# Reading mutations in a minibinder against a cytochrome c oxidase subunit

The target is a mammalian subunit of cytochrome c oxidase, the last enzyme of the mitochondrial respiratory chain.

Target sequence: MAEDIKTKIKNYQTAPFDSRFPNQNQTRNCWQNYLDFHRCEKAMTAKGGDVSVCEWYRRVYKSLCPISWVAAWDDRRAEGTFPGKI

The site combines helices and loops. The target's helices present three tryptophans (W31, W69 and W73) among polar residues such as N23, Q24, T27, R39 and R76, while its loops contribute F21, P22 and P83.

Starting minibinder, 84 residues: PLRIPKKDIGASKYVDIIVPFGDEPLFYELEVDPEEDYIEIPDYIIEEVARLIEREGYDKDPTFTFMSENGPKDFSLSEILRNQ

The predicted pose of the binder on its target:
Amino acid sequence: MAEDIKTKIKNYQTAPFDSRFPNQNQTRNCWQNYLDFHRCEKAMTAKGGDVSVCEWYRRVYKSLCPISWVAAWDDRRAEGTFPGKI
Amino acid sequence: PLRIPKKDIGASKYVDIIVPFGDEPLFYELEVDPEEDYIEIPDYIIEEVARLIEREGYDKDPTFTFMSENGPKDFSLSEILRNQ
């Protein structure tokens, strides 16, 4: 019992949550999933593949990203001014 | 440190910054000072960006995207420097 608890604690390798920056992980996940969706969609379309395999990324960024961010990023992609590499 | 007027970003309690550097973006979050009319980019961020530009050969004029409730606001490093 006590040894199992010590072993679990010793094996815990993830960094502590940094409470100084409570939104940073959500913003990072939002950005990364938005980017991964559009990269996936581009790659699948280029090879004639099934873009539905990209659906998980779309669901995640739709859940995490504010609507105003997505709208602005969609416009910038259409205009060629989106700062991320797709 | 560099400063950007809050009005240019639509400041909230926090502002998140993305520097997209190709496939290796940098992410920062800054607490907005309610007493000031600007957002201050601390030197450790500028130093990290400068180091990556110099050592990794990234774009010398990267875009800083400031995220707020009003959506992303994009400024190149040169635009930020010009407006100091």

The binder meets this site mainly with its strands. Structures and binding outcomes alike are predictions from a scored model of the interface, not measurements. Each round mutates the best design so far, called the reference, and is compared with it.

## Round 1: T65S

With T65S, in strand 5, predicted affinity increases greatly. Both threonine and serine only graze the target's P83, so the contacts do not explain why removing a methyl group helps so much. The mutant becomes the reference.

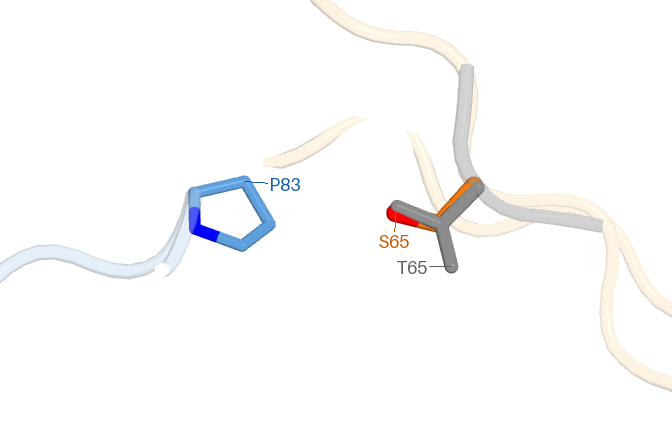
T65S beside target P83, with the old side chain in gray, the new one in orange and the target in blue. Only one of the repeated predictions is pictured each time, with dashes for its possible hydrogen bonds; the text goes by what most predictions agree on, which may be fewer bonds.

## Round 2: G71N and P72I

The loop mutations G71N and P72I have a strongly negative predicted effect. Position 71 remains at the fringe of target S68 and W69. Isoleucine at 72 keeps the backbone hydrogen bond to target R76 but trades packing on A72 for W73. Losing proline or glycine may disturb the loop's shape, though neither change is isolated. The reference stands.

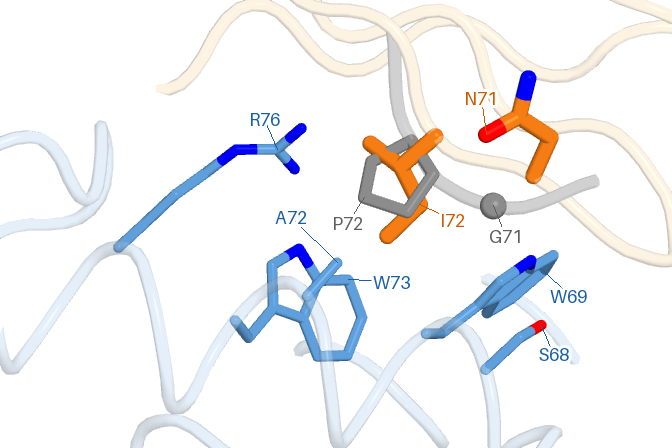
P72I and G71N with target S68, W69, A72, W73 and R76.

## Round 3: Y14V and E29F

Combining Y14V in strand 2 with E29F in strand 3 is inferior by the score, and both are dropped. Valine loses the tyrosine's packing on target P22. Binder E29 lies against target F21, N23 and Q24 and hydrogen-bonds to the backbone of the last two. A phenylalanine side chain cannot make those bonds, and in a shifted pose it merely brushes target Q13.

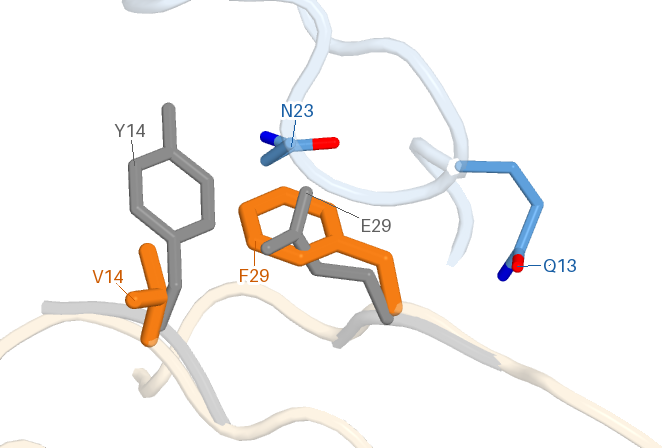
E29F and Y14V near target Q13 and N23, with the old binder laid onto the new pose.

## Round 4: Y14L and M67I

Y14L and M67I make the design far less likely to bind, by the model. In the reference, Y14 rests on target P22, and M67 in strand 5 lies against target W69 and W73. Flexible methionine may fit these rings better than branched isoleucine, but the mutant has no reliable pose, and either mutation could be responsible. Neither is kept.

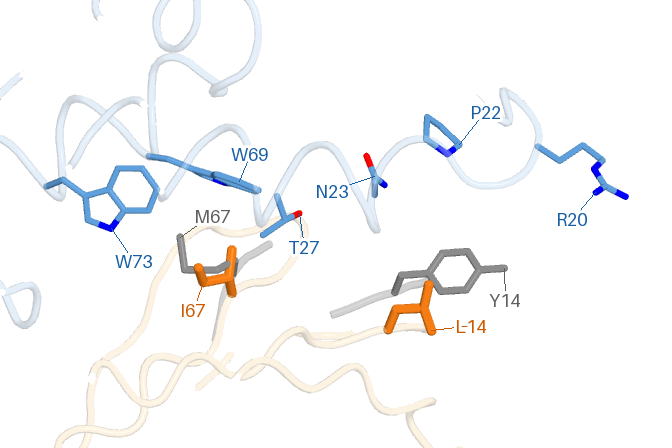
M67I and Y14L among target residues including P22, W69 and W73.

## Round 5: D16E and P72L

Predicted affinity decreases sharply with D16E and P72L, leaving the reference unchanged. Binder D16, in strand 2, hydrogen-bonds to target T27, while P72 nestles against target W69, A72 and R76. The mutant cannot be placed with confidence. Glutamate may overreach the hydrogen bond, or leucine may loosen a loop that proline holds in shape.

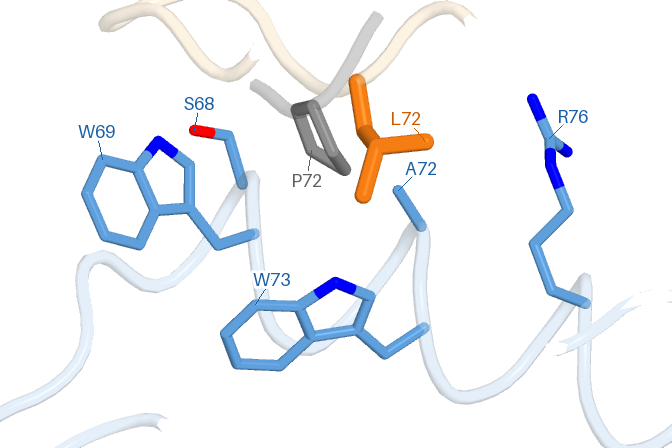
P72L with target S68, W69, A72, W73 and R76.

## Round 6: S65F

S65F is far inferior by the score. Where serine only skims target P83, phenylalanine packs against W31, W73 and P83. However, the pose shifts and two backbone hydrogen bonds disappear, from binder E69 to target S68 and from binder P72 to target R76. The ring probably wedges the surfaces apart, which fits the smallest of the three residues doing best here. Serine stays.

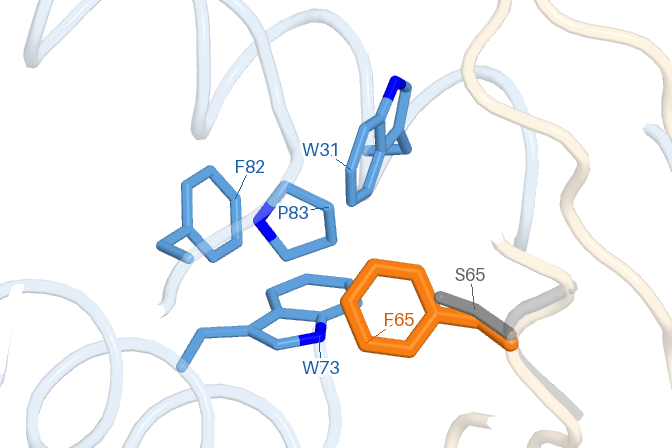
S65F with target W31, W73, F82 and P83.

## Round 7: Y14F

The predicted effect of Y14F is about neutral. Phenylalanine rests on target P22 just as tyrosine does, suggesting that the ring supplies the contact and the hydroxyl adds little. The reference retains tyrosine.

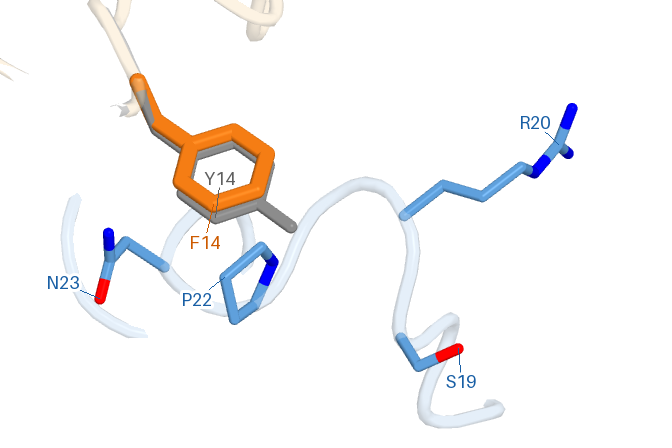
Y14F beside target S19, R20, P22 and N23.

## Round 8: I18M and E29Y

Together, I18M and E29Y greatly decrease predicted affinity and are set aside. In strand 2, methionine keeps the isoleucine's contact with target W31 but loses T27. Tyrosine at 29 touches target Q24 without glutamate's hydrogen bonds. As the pose shifts, binder D16 stops packing against target T27, while binder P25 and F27 gain contacts with target W31 and T27, respectively. The new packing apparently cannot repay the losses.

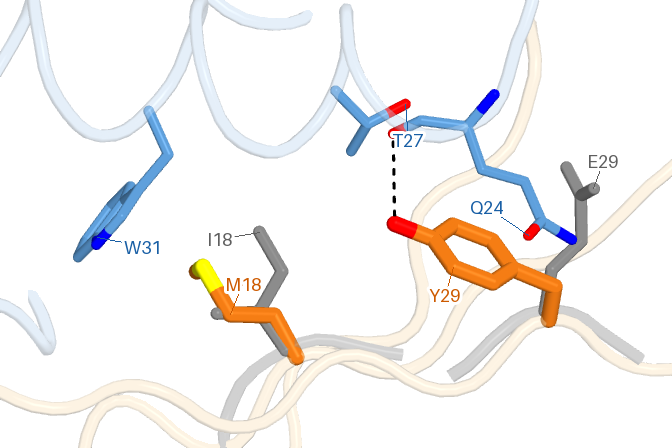
E29Y and I18M near target Q24, T27 and W31, with the old binder laid onto the new pose.

## Round 9: S68F and G71F

For S68F with G71F, the predicted effect is strongly negative. Binder S68 makes a backbone hydrogen bond to target W69, and G71 sits at the edge of the same tryptophan. No dependable pose emerges for the mutant, perhaps because two large rings crowd or reshape this loop. The reference holds.

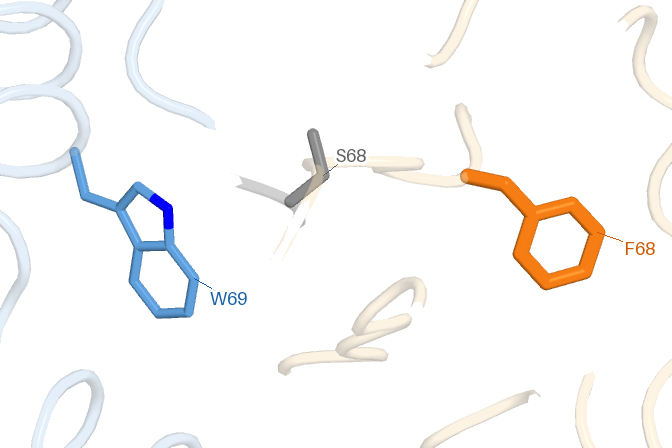
S68F beside target W69, with the variant laid onto the earlier design's pose.

## Round 10: G22D and F27T

By the model, a design with G22D and F27T is much less likely to bind, so neither carries forward. Binder G22 lies in a loop just within reach of target R39 and K85. F27, in strand 3, covers target R28 and W31 and makes a backbone hydrogen bond to Q24. The mutant's pose is uncertain. Threonine may be too small to replace the ring, and aspartate may strain the loop despite the nearby positive charges.

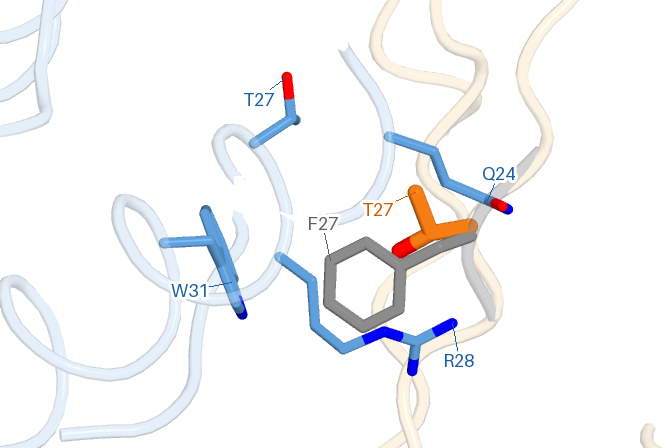
F27T with target Q24, T27, R28 and W31, overlaid on the earlier design's pose.

## Round 11: S68I and G71I

The pair S68I and G71I is far inferior by the score and is discarded. The reference loop hydrogen-bonds through its backbone to target W69, whereas the mutant finds no convincing placement. Taken with round 9, this suggests that at least one of these positions rejects hydrophobic bulk, whether aromatic or aliphatic.

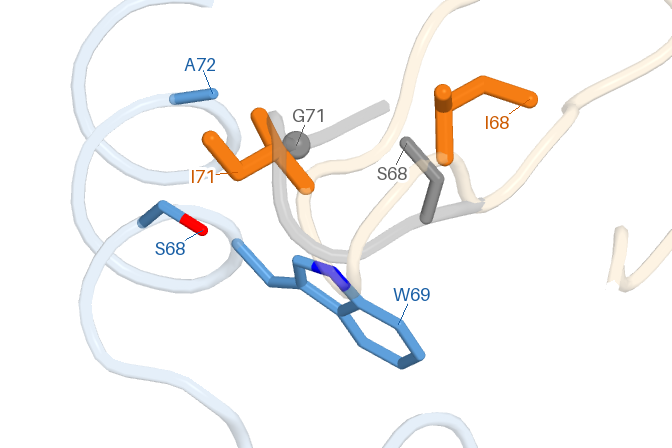
G71I and S68I with target S68, W69 and A72, overlaid on the earlier design's pose.

## Round 12: I18V and F27R

I18V and F27R bring a steep decrease in predicted affinity. Both original side chains press against target W31, and without them the model settles on no reliable pose. Valine shortens the reach of position 18, while arginine would put a positive charge near target R28. Either could hurt, and the reference is retained.

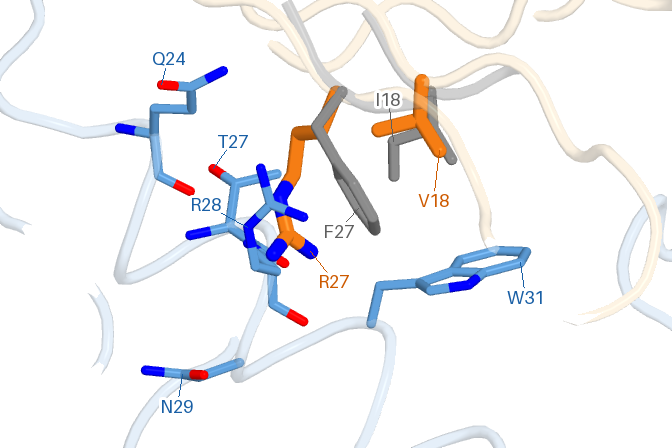
F27R and I18V near target T27, R28 and W31, overlaid on the earlier design's pose.

## Round 13: P20L

P20L, in strand 2, has a negative predicted effect. Proline sits against target W31 and P83, but leucine meets N23 and Q24 in a different pose. This relocation suggests that the larger side chain fits poorly in the original space. Proline remains.

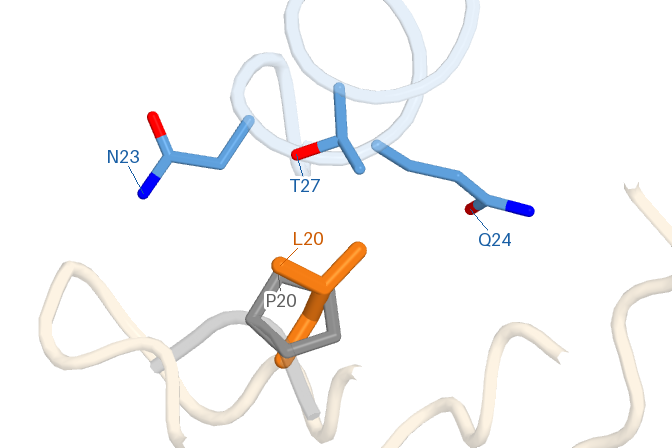
P20L near target N23, Q24 and T27, with the old binder laid onto the new pose.

## Round 14: F21L and E79D

Combining F21L in strand 2 with E79D in helix 2 is superior by the score, and both enter the reference. Neither binder position touches the target consistently, before or after, so contacts offer no explanation. An indirect effect on the binder's fold is possible.

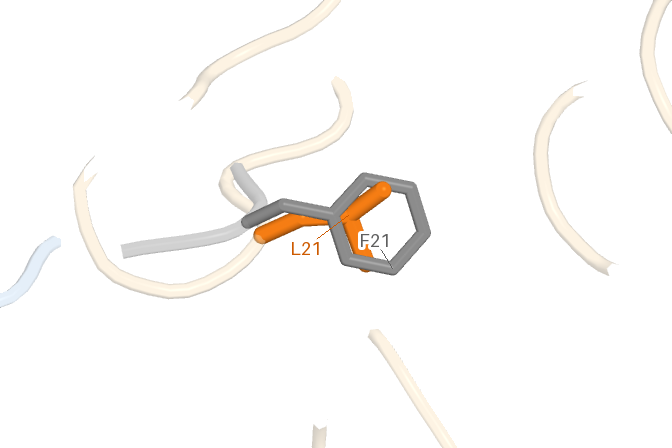
F21L on the binder, with no target residue close enough to be drawn.

## Round 15: I18A

With I18A, predicted affinity decreases greatly. Isoleucine spans target T27 and W31, while the alanine mutant cannot be positioned reliably. This single mutation isolates position 18 and suggests that a methyl group leaves too much hydrophobic space unfilled. Isoleucine stays.

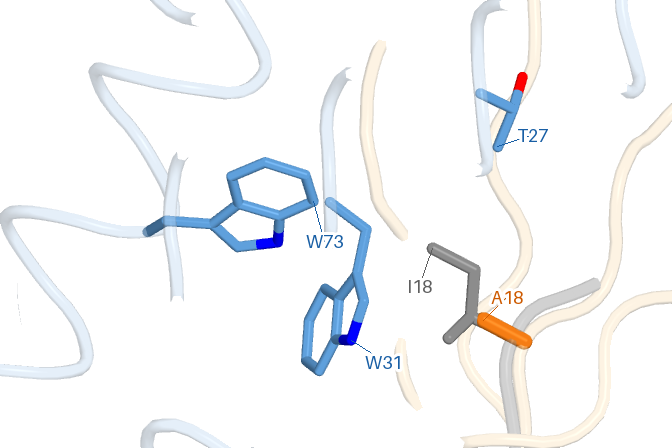
I18A with target T27, W31 and W73, overlaid on the earlier design's pose.

## Round 16: P20L

P20L, now on the reference carrying F21L and E79D, is far inferior by the score and is not kept. Proline still lies against target W31 and P83 in that reference, and this time leucine yields no trustworthy pose. The preference for proline holds in both backgrounds.

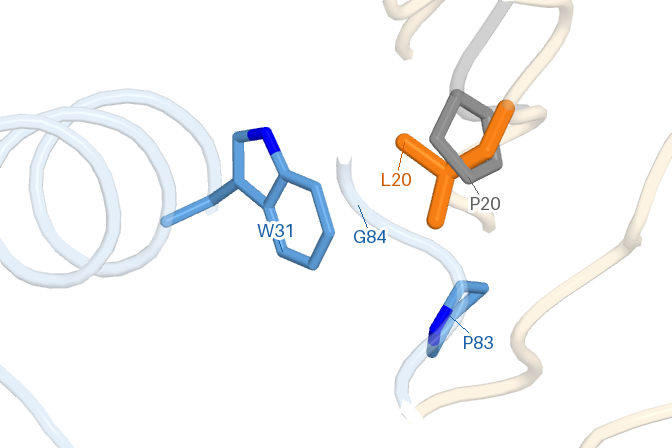
P20L with target W31, P83 and G84, overlaid on the earlier design's pose.

## Round 17: P20A

P20A leaves the design less likely to bind, by the model. Alanine preserves the contact with target P83 but loses W31. Since both smaller and larger replacements fall short, proline's compact ring probably matches the space between the two. The reference keeps it.

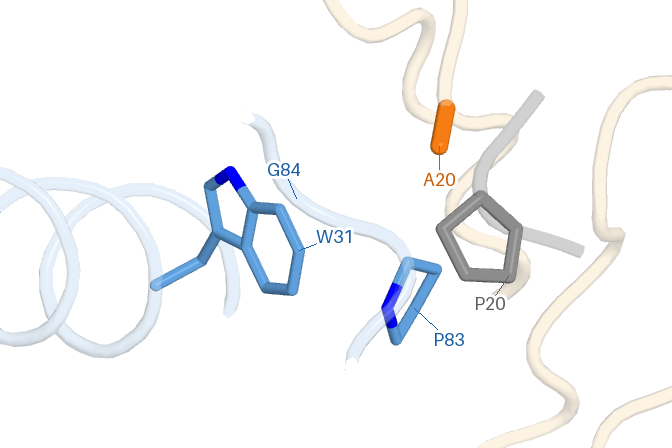
P20A with target W31, P83 and G84.

## Round 18: M67E and D74Y

The predicted effect of M67E with D74Y is strongly negative, and both are rejected. Glutamate puts a charge where methionine meets target W69 and W73, and tyrosine removes the charge with which D74, in strand 6, forms a salt bridge to target R76. Both are plausible costs, but the mutant's pose is unresolved and their shares are unknown.

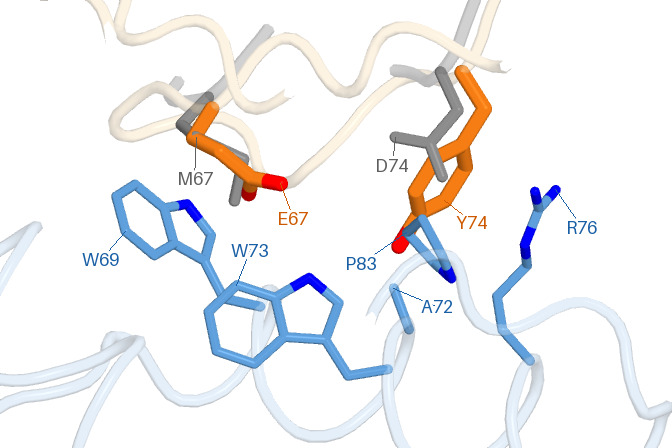
D74Y and M67E among target residues including W69, W73 and R76.

## Round 19: P25A and G71S

Predicted affinity increases greatly with P25A and G71S, which join the reference. In strand 3, position 25 only grazes target W31 either way, and the light contacts of position 71 move from target S68 and W69 to S68 and A72. Elsewhere, new backbone hydrogen bonds link binder D23 to target R39 and binder N70 to target W69, although binder P72 loses its packing on target R76. The loops may settle more favorably, but neither mutation can take the credit alone.

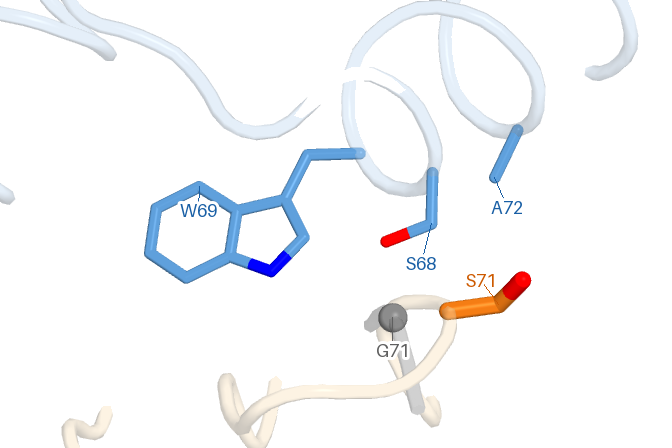
G71S with target S68, W69 and A72.

## The final design and what the target favors

The best design comes from round 19 and carries T65S, F21L, E79D, P25A and G71S. It is far superior to the start by the score, and its interface is predicted with confidence.

Final sequence: PLRIPKKDIGASKYVDIIVPLGDEALFYELEVDPEEDYIEIPDYIIEEVARLIEREGYDKDPTFSFMSENSPKDFSLSDILRNQ

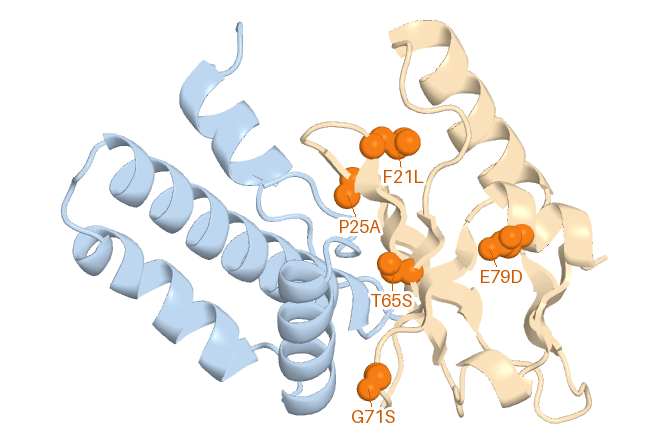
The final complex, with the target in pale blue, the binder in pale orange and side chains that differ from the start as orange spheres.

The predictions favor closely fitted hydrophobic side chains against the target's tryptophans: binder I18, P20 and F27 around W31, and binder M67 and P72 against W69 and W73. Single mutations support I18 and P20, while evidence for the others comes from pairs. At binder position 14, either tyrosine or phenylalanine suits target P22.

Around this core, the favored design keeps acidic side chains. Binder D16 and E29 hydrogen-bond to target T27 and N23, respectively, and binder D23 and D74 form salt bridges with target K85 and R76.

The predictions also favor small residues at binder positions 65, 68 and 71, all serine in the final design. They disfavor bulk there, as well as designs that put charge into the tryptophan contacts or a ring in place of E29. Every predicted gain comes from positions that touch the target lightly or have no steady contact, with the main interface side chains left intact.